# A nanobody against MsrA, mutation by mutation

The starting design is a nanobody (VHH) directed at MsrA from Mycoplasmoidaceae, a peptide-methionine (S)-S-oxide reductase.

Target sequence: MGMIVIGGGCFWGVQHLIRDISGVYHTTVGYANANENRPITYSQVCSGTTGAVEVVEVFYNKKILPLERLLNIVFQHVDPTTLNQQGNDKGSQYRSGVYFTDINDLPKITQFLKNLQHQYNQPIVTEVEHLRNYFLAEEYHQNYLIKNPNGYCHIKF

Starting nanobody: QVQLVESGGGLVQAGDSLRLSCAASGLTYSIRFMGWFRQAPGREREFVASIVGGRPPKYGTDSVKGRFAISRDNAKNTMYLQMNSLKPEDTAVYYCAALVLLASGSGLTYWGQGTQVTVSS

In silico complex, binder last:
Amino acid sequence: MGMIVIGGGCFWGVQHLIRDISGVYHTTVGYANANENRPITYSQVCSGTTGAVEVVEVFYNKKILPLERLLNIVFQHVDPTTLNQQGNDKGSQYRSGVYFTDINDLPKITQFLKNLQHQYNQPIVTEVEHLRNYFLAEEYHQNYLIKNPNGYCHIKF
Amino acid sequence: QVQLVESGGGLVQAGDSLRLSCAASGLTYSIRFMGWFRQAPGREREFVASIVGGRPPKYGTDSVKGRFAISRDNAKNTMYLQMNSLKPEDTAVYYCAALVLLASGSGLTYWGQGTQVTVSS
């Protein structure tokens, strides 16, 4: 079983993109790599003072869905060149990033982004870091676009 | 060191119920994922259900949806799978799995030994 944490703008849209990919067991949305290791809320993250990223926590079958394929699906819909924003969403919480807990994933992620760079004239700024902390977002945010099919989504399906 | 111990398997008749338990011990680290998987002879291991962070559970297939219910007793660090209206097709070894974050920041997957469930017609 694999685990990866991915930021690509508003986590409502990113979760909706990932949750039904073949090989994904379960997803949650939350806040990753905050400056301090203590529980935080959506409003605190939106203030820009926590350093946290809006992310999707992904548990998946590594045989059916290799990490590189999962990343390829995500980054077809996420611009990796925009610092602290994604589409109309501006703020450090909307930065793109890939956060790992298995050190063997790091070379796969870095090679994937290196290959992806060929598609862009501007430098890729997607963060690649070890997951330092993760705070599960409020229940309201979980599977938001299933609960609210006409809700905001920065991703075109 | 995290250990997972399944219990509650056995031989039952079609239409019966069983409740599986997965007791987790050695929890000096954060459990990020707990779930049930099953493997029938000659088949790939199949995802059944999971709980993450006390959020609503996820179920693997429509065939188990509505018949199986996953739950967790936070006080006992024990996960349950209530299996109702059992069918011969549910015959398998049922495994508990957990993904744990170590103090080093590494994520490790632990599997229990499995418990046999056999449903006769």
């Amino acid at each position: 079983m694999g685990m990866i944490v991915i930021g690509g703008g508003c986590f409502w849209g990113v979760q909706h993109l990932i949750r039904d990919i073949s090989g994904v067991y379960h997803t949650t949305v939350g806040y990753a790599n905050a400056n301090e290791n203590r529980p935080i809320t959506y409003s605190q993250v939106c203030s820009g003072t926590t350093g946290a990223v809006e992310v999707v926590e992904v548990f998946y079958n590594k045989k059916i869905l290799p990490l590189e394929r999962l990343l390829n699906i995500v980054f077809q819909h996420v611009d990796p060149t925009t610092l602290n924003q994604q589409g109309n969403d501006k703020g450090s919480q909307y930065r793109s990033g890939v956060y790992f807990t298995d050190i063997n994933d790091l070379p796969k992620i870095t090679q994937f982004l290196k290959n992806l760079q060929h598609q862009y004239n501007q430098p890729i700024v997607t963060e690649v870091e070890h997951l330092r902390n993760y705070f599960l977002a409020e229940e309201y945010h979980q599977n938001y676009l299933i609960k609210n099919p006409n809700g905001y989504c920065h991703i075109k399906f | 060191q995290v250990q997972l111990v399944e219990s509650g398997g056995g031989l039952v008749q079609a239409g019966d119920s069983l409740r599986l338990s997965c007791a987790a011990s050695g929890l000096t680290y954060s459990i990020r994922f707990m779930g049930w998987f099953r493997q029938a002879p000659g088949r790939e291991r199949e995802f059944v259900a999971s709980i993450v962070g006390g959020r609503p559970p996820k179920y693997g297939t429509d065939s188990v949806k509505g018949r199986f219910a996953i739950s967790r007793d936070n006080a006992k660090n024990t996960m349950y799978l209530q299996m109702n209206s059992l069918k011969p097709e549910d015959t398998a070894v049922y495994y508990c799995a957990a993904l744990v974050l170590l103090a080093s920041g590494s994520g490790l997957t632990y599997w229990g030994q499995g418990t046999q469930v056999t449903v006769s017609s």

Every structure and binding outcome here is computed, and none is measured. Numbering runs sequentially along each chain, without an antibody scheme.

The nanobody lies across several target strands. From its first binding loop, CDR1, Arg32 forms a salt bridge with target Glu57, and Phe33 rests on target Met1, His26 and Phe59. CDR2 sets Val52 against target His26, Thr28 and Phe59, while its Arg55 pairs with target Glu139. CDR3 places Leu99 on target Met1, Met3 and Phe59, and framework Phe37 and Phe47 cover target Tyr25.

Each step mutates the nanobody and is compared with the baseline, the best design up to that point.

## Step 1: p.Val52Tyr + p.Leu99Val

The pair ranks lower and is set aside. In CDR2, Tyr52 only grazes target His26 and Thr28 and lacks the valine's contact with Phe59, so a larger ring does not buy more packing. In CDR3, the shorter Val99 keeps target Phe59 but no longer reaches Met1 or Met3. Either loss could explain the decline.

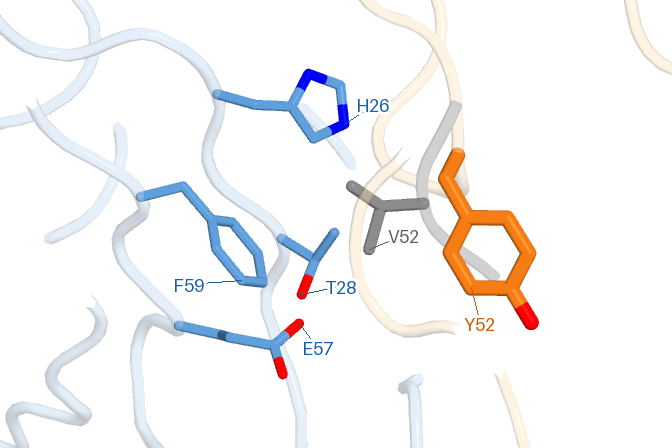
The p.Val52Tyr site, with the old side chain gray, the new one orange and target His26, Thr28, Glu57 and Phe59 blue. Throughout, dashed lines are the polar contacts of just the one model drawn; the text goes by what most predictions agree on, which may be fewer bonds.

## Step 2: p.Lys58Arg + p.Leu101Val + p.Ser106Asp + p.Thr109Asp

Predicted binding is about unchanged, so the baseline stays. Arg58 in CDR2 gains a salt bridge with target Asp20 but approaches the positive Arg19. In CDR3, Val101 trades target Thr101 for Met3, Asp106 hydrogen-bonds to target His130, and Asp109 bonds to the target's Met1 backbone. Gains and costs may cancel, or each may be small.

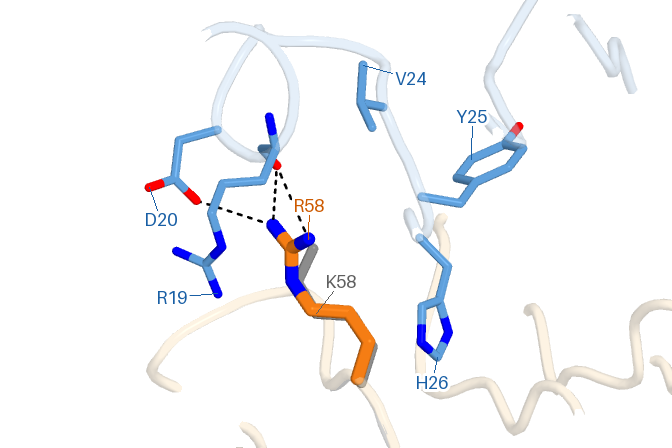
The p.Lys58Arg mutation beside target Arg19, Asp20, Val24, Tyr25 and His26.

## Step 3: p.Phe33Ile + p.Ser50Ala + p.Val52Ile + p.Gly107Ala

This variant ranks far lower and is dropped. It has no reliable pose, so we can reason only from what it removes. Isoleucine replaces the CDR1 ring that covered target Met1, His26 and Phe59, and Ala50 in CDR2 lacks the hydroxyl that bonded to target His26. Positions 52 and 107 also gain bulk at existing contacts.

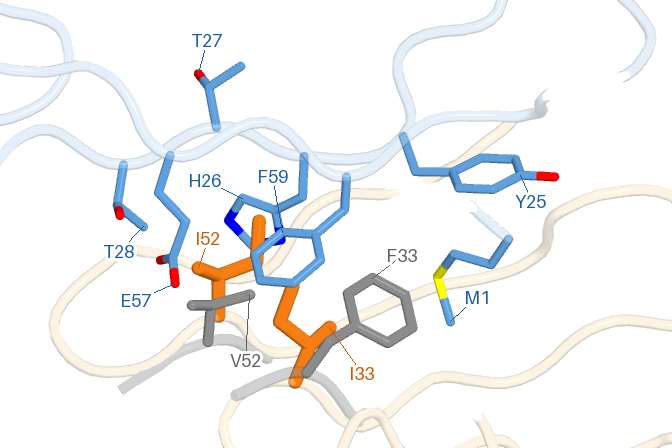
The p.Val52Ile and p.Phe33Ile mutations laid onto the baseline pose, near target Met1, His26, Thr28 and Phe59.

## Step 4: p.Gly53Thr + p.Ser106Lys + p.Gly107Arg

These mutations are predicted to weaken binding sharply and are not kept. Arg107 in CDR3 forms salt bridges with target Asp102 and Asp105, but it nears target Lys62 and loses the glycine's backbone hydrogen bond to target Thr101. Lys106 and CDR2's Thr53 make little or no contact. New salt bridges do not guarantee a better design.

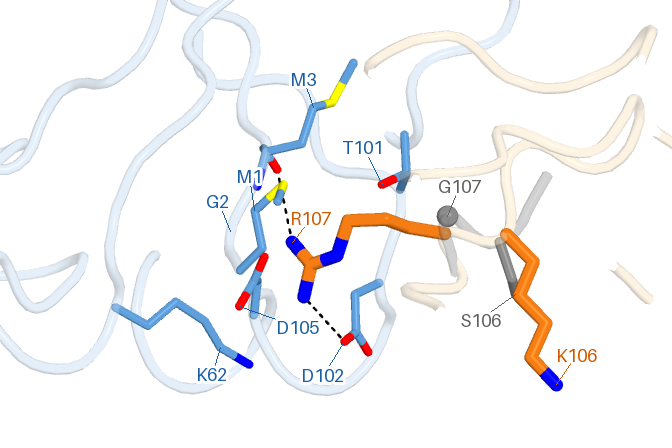
The p.Gly107Arg and p.Ser106Lys mutations with target Met3, Lys62, Thr101, Asp102 and Asp105.

## Step 5: p.Arg32Gly + p.Val52Asn + p.Arg55Trp + p.Lys58Leu

The design ranks much lower, leaving the baseline in place. No dependable pose emerges. Losing both arginines removes the charges that paired with target Glu57 and Glu139. Within CDR2, Asn52 brings a polar group to a largely hydrophobic contact, and Leu58 has no amine to bond to the target's Tyr25 backbone. The effects cannot be separated.

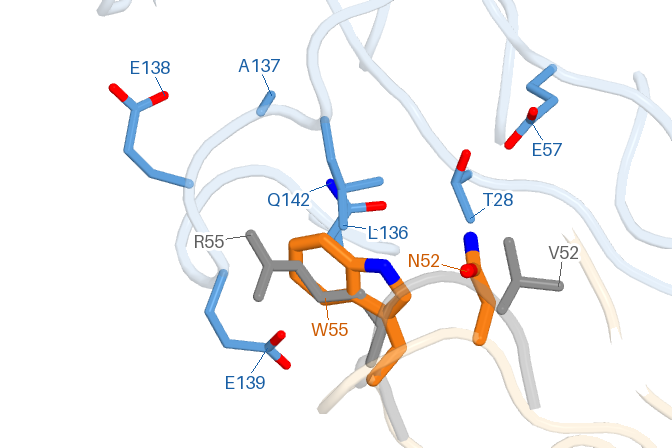
The p.Arg55Trp and p.Val52Asn mutations overlaid on the baseline pose, with target Thr28, Leu136, Glu139 and Gln142.

## Step 6: p.Arg32Leu + p.Phe33Leu + p.Gly105Leu

The triple mutant is predicted to bind far more weakly and is discarded. Its placement on the target is uncertain. In CDR1, leucine can neither pair with target Glu57 nor reproduce a flat aromatic ring. Gly105 in CDR3 only skimmed target Thr101 and His130, though replacing it could restrict the loop.

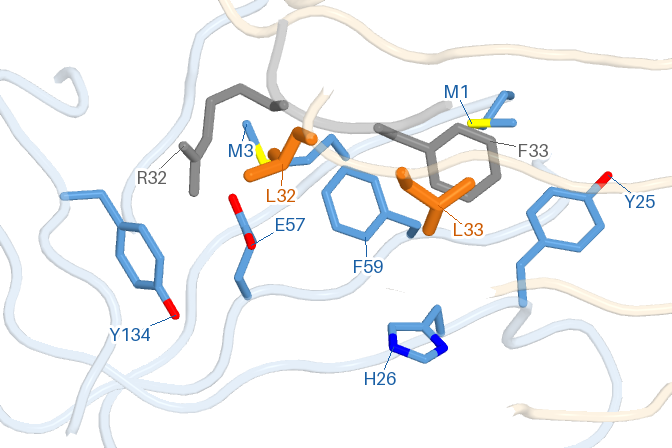
The p.Phe33Leu and p.Arg32Leu mutations with target Met1, His26, Glu57, Phe59 and Tyr134.

## Step 7: p.Phe33Leu + p.Pro56Lys

A large drop in predicted binding rules this pair out. Again there is no trustworthy pose. Arg32 is intact this time, which sharpens suspicion of the lost ring at 33. However, Pro56 packed against target Glu139 and probably helped shape CDR2, so the flexible lysine could also be responsible.

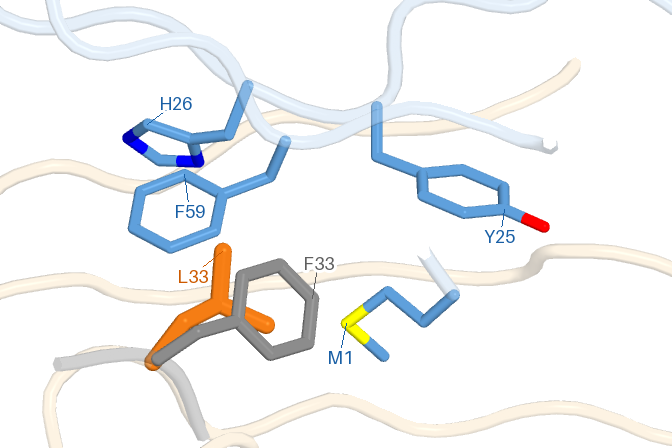
The p.Phe33Leu mutation near target Met1, Tyr25, His26 and Phe59.

## Step 8: p.Gly54Asp + p.Pro57Arg + p.Gly107Ser

This combination ranks higher and becomes the baseline. Ser107 in CDR3 keeps the backbone hydrogen bond to target Thr101 and adds another through its small side chain. In CDR2, Arg57 packs on target His26 and pairs with Glu139, while Asp54 has no lasting contact. The new polar bonds plausibly outweigh the packing that the nanobody's Val52 loses.

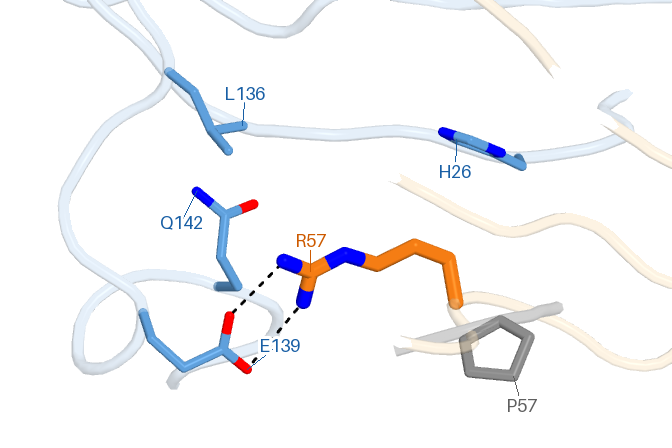
The p.Pro57Arg mutation with target His26, Leu136, Glu139 and Gln142.

## Step 9: p.Phe33Gln + p.Val52Thr + p.Arg55Thr + p.Arg57Leu

The variant falls far below the new baseline and is dropped. The prediction cannot place it with confidence. Gln33 puts a polar amide where the ring met target Met1 and Phe59, and CDR2 loses both arginines that paired with target Glu139. Val52, which becomes threonine, was making only glancing contact.

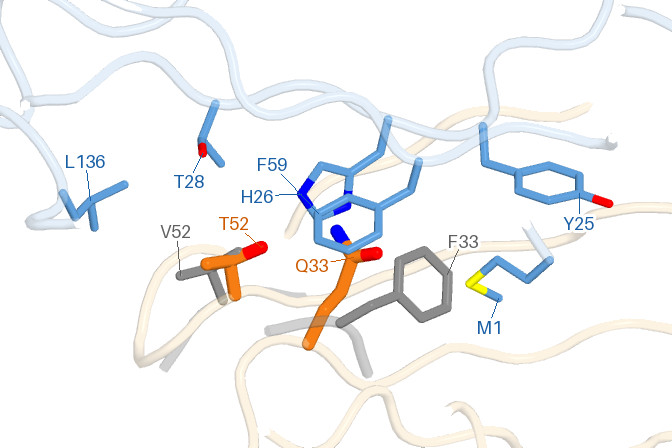
The p.Phe33Gln and p.Val52Thr mutations superimposed on the baseline pose, with target Met1, His26, Thr28 and Phe59.

## Step 10: p.Arg32Gly + p.Leu99Arg + p.Ser104Arg + p.Gly105Ser

Binding is predicted to be much weaker, and the baseline holds. With no credible pose, the likely causes are losing the salt bridge to target Glu57 and putting charged Arg99 where leucine met target Met1, Met3 and Phe59. Burying a charge among hydrophobic groups is usually costly. CDR3 positions 104 and 105 had only marginal contacts.

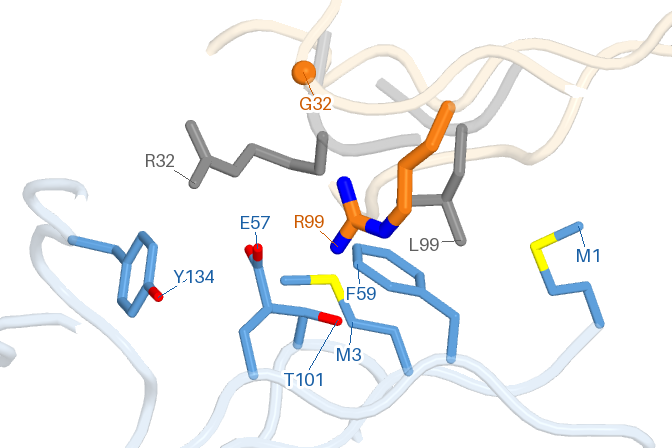
The p.Leu99Arg and p.Arg32Gly mutations laid onto the baseline pose, with target Met1, Met3, Glu57 and Phe59.

## Step 11: p.Gly53Asn + p.Ser106Asp

The pair is predicted to strengthen binding and is carried forward. Ser106 in CDR3 merely brushed target His130, whereas the aspartate's carboxylate hydrogen-bonds to it. Asn53 in CDR2 only skims target Leu136. The hydrogen bond is the more visible explanation, but it also appeared in step 2 without a net gain, so its benefit may depend on the accompanying mutations.

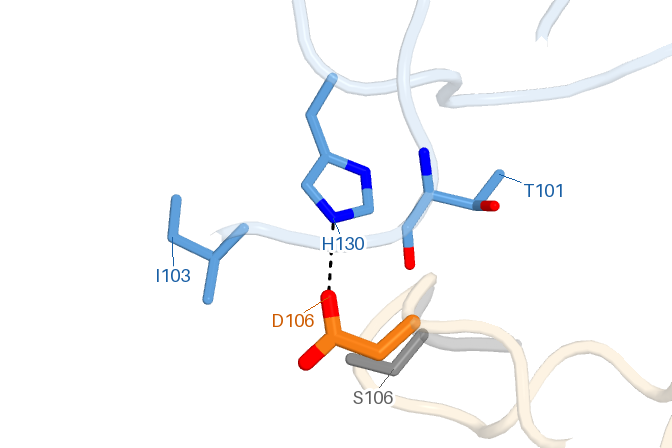
The p.Ser106Asp mutation beside target Thr101, Ile103 and His130.

## Step 12: p.Phe33Asp + p.Ala97Gly + p.Leu99Met + p.Ser104Asp

This design ranks far lower and goes no further. It finds no convincing pose. Asp33 replaces the ring on target Met1 and Phe59 with a charge, probably the harshest change here. In CDR3, Met99 stays hydrophobic but changes shape, while positions 97 and 104 had only slight contact with the target.

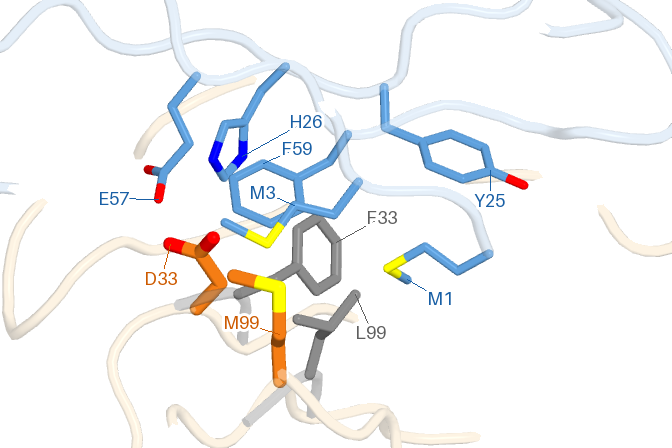
The p.Phe33Asp and p.Leu99Met mutations overlaid on the baseline pose, with target Met1, Met3, His26 and Phe59.

## Step 13: p.Arg57Lys + p.Leu101Tyr + p.Asp106Asn

The mutant is predicted to bind more weakly and is not adopted. Lys57 in CDR2 keeps the charge but loses the salt bridge to target Glu139, although the nanobody's Val52 regains its packing. In CDR3, Tyr101 meets target Met3 and Thr101 as leucine did, and uncharged Asn106 still bonds to target His130. These mixed changes reveal no clear cause.

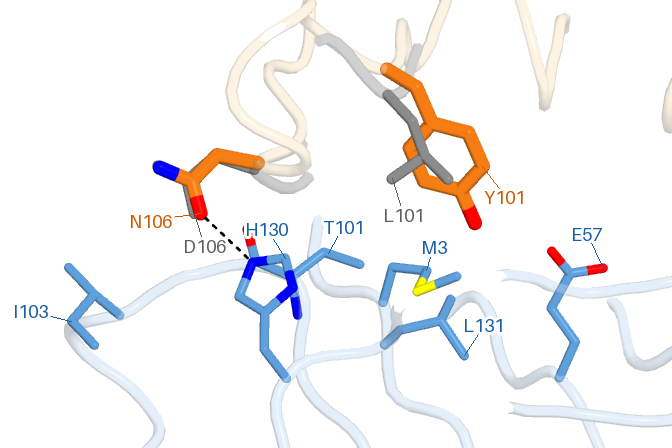
The p.Leu101Tyr and p.Asp106Asn mutations with target Met3, Thr101, His130 and Leu131.

## Step 14: p.Phe33Val + p.Gly105Tyr

These two mutations rank far lower, so the baseline is retained. No pose is well supported. Valine in CDR1 is probably too short to span target Met1, His26 and Phe59 as phenylalanine did. Tyr105 may also crowd CDR3 near target Thr101, His130 and Leu131.

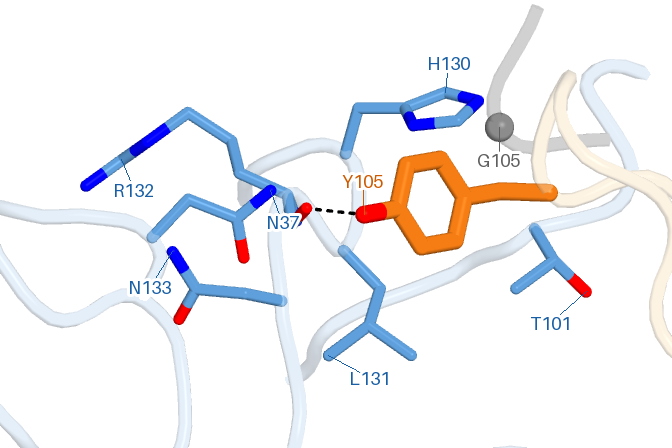
The p.Gly105Tyr mutation near target Thr101, His130, Leu131 and Arg132.

## Step 15: p.Arg32Ala + p.Arg57Ile + p.Lys58Met + p.Ser107Gln

Predicted binding weakens greatly, and the set is rejected. The nanobody shifts on the target. Ala32 and Ile57 lose the salt bridges to target Glu57 and Glu139, and Met58 loses a bond to the target's Arg19 backbone. Gln107 reaches target Met3 and Asp102 but gives up the backbone pairing with Thr101. The nanobody's Asp106 leaves target His130 and approaches the like-charged Asp102, which may add to the cost.

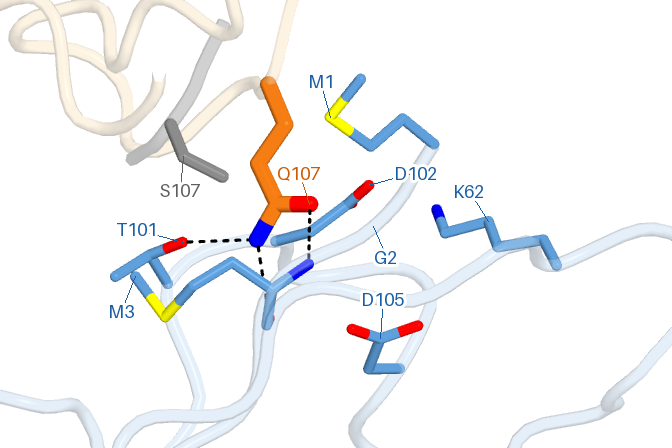
The p.Ser107Gln mutation with target Met3, Lys62, Thr101, Asp102 and Asp105.

## Step 16: p.Arg55Ala + p.Arg57Pro + p.Leu101Ile + p.Thr109Asp

The variant is predicted to bind more tightly and becomes the baseline. Restoring Pro57 removes the salt bridge to target Glu139, so that bridge is dispensable here. Ala55 packs on target Thr28 and Leu136, and Val52 returns to target His26, Thr28 and Phe59, suggesting a snugger CDR2. In CDR3, Ile101 keeps target Met3, and Asp109 adds a hydrogen bond to the target's Met1 backbone. No single mutation can take the credit.

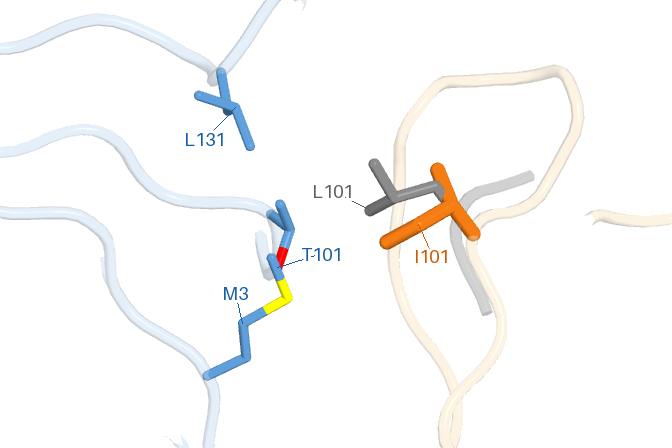
The p.Leu101Ile mutation beside target Met3, Thr101 and Leu131.

## Step 17: p.Ala55Ser + p.Ile101Ser

The serine pair ranks lower and is not kept. Ser55 in CDR2 gains a hydrogen bond to target His26 but loses Leu136. Ser101 in CDR3 gives up target Met3 and finds no steady partner. The new bond apparently does not repay the lost hydrophobic packing.

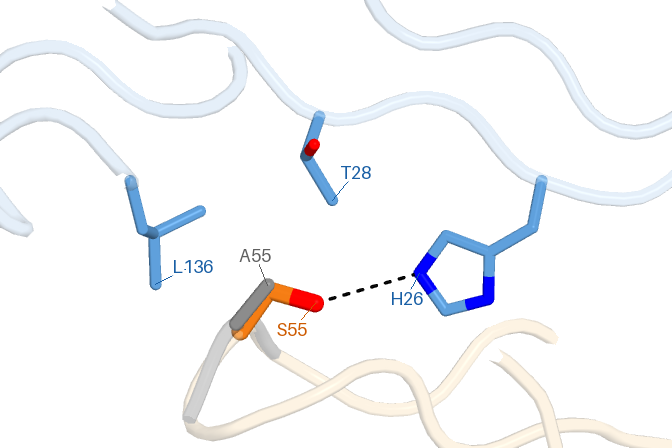
The p.Ala55Ser mutation with target His26, Thr28 and Leu136.

## The resulting design

The best design comes from step 16. It ranks far higher than the start and has a confidently predicted interface. It carries p.Gly53Asn + p.Gly54Asp + p.Arg55Ala + p.Leu101Ile + p.Ser106Asp + p.Gly107Ser + p.Thr109Asp, with position 57 back to proline.

Final nanobody: QVQLVESGGGLVQAGDSLRLSCAASGLTYSIRFMGWFRQAPGREREFVASIVNDAPPKYGTDSVKGRFAISRDNAKNTMYLQMNSLKPEDTAVYYCAALVILASGDSLDYWGQGTQVTVSS

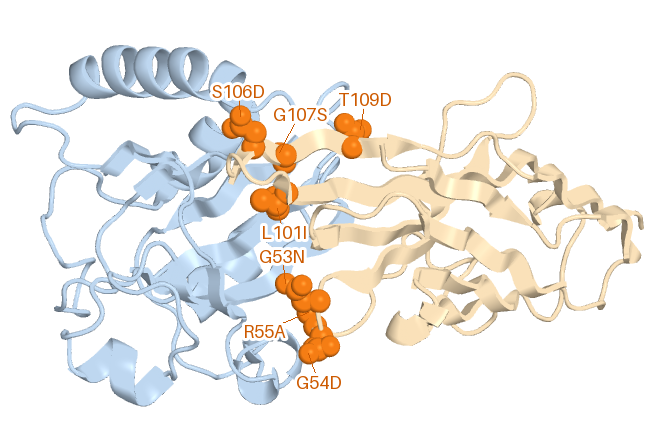
The final complex, with the target pale blue, the nanobody pale orange and side chains that differ from the start as orange spheres.

## What this target wants

The predictions favor a hydrophobic center with polar bonds around it. On the nanobody, keep aromatic Phe33 and aliphatic Val52 and Leu99 around target Phe59, with Arg32 paired to target Glu57. Every variant that replaces one of these ranks lower, and far lower for 32 and 33, although none is changed alone. Framework Phe37 and Phe47 on target Tyr25, and Ser50 and Lys58 near target His26, persist in the best design.

At the edges, the predictions favor a small nonpolar residue at 55 against target Thr28 and Leu136, and a branched aliphatic one at 101 against target Met3. Asp106, Ser107 and Asp109 supply hydrogen bonds to target His130, Thr101 and the Met1 backbone, respectively.

Avoid placing charge or polar groups in the hydrophobic center, and avoid long side chains at 107, which lose the backbone pairing with target Thr101. Peripheral salt bridges are a poor guide: the best design has none to target Glu139, Asp102 or Asp105, and relies instead on close packing and well-placed hydrogen bonds.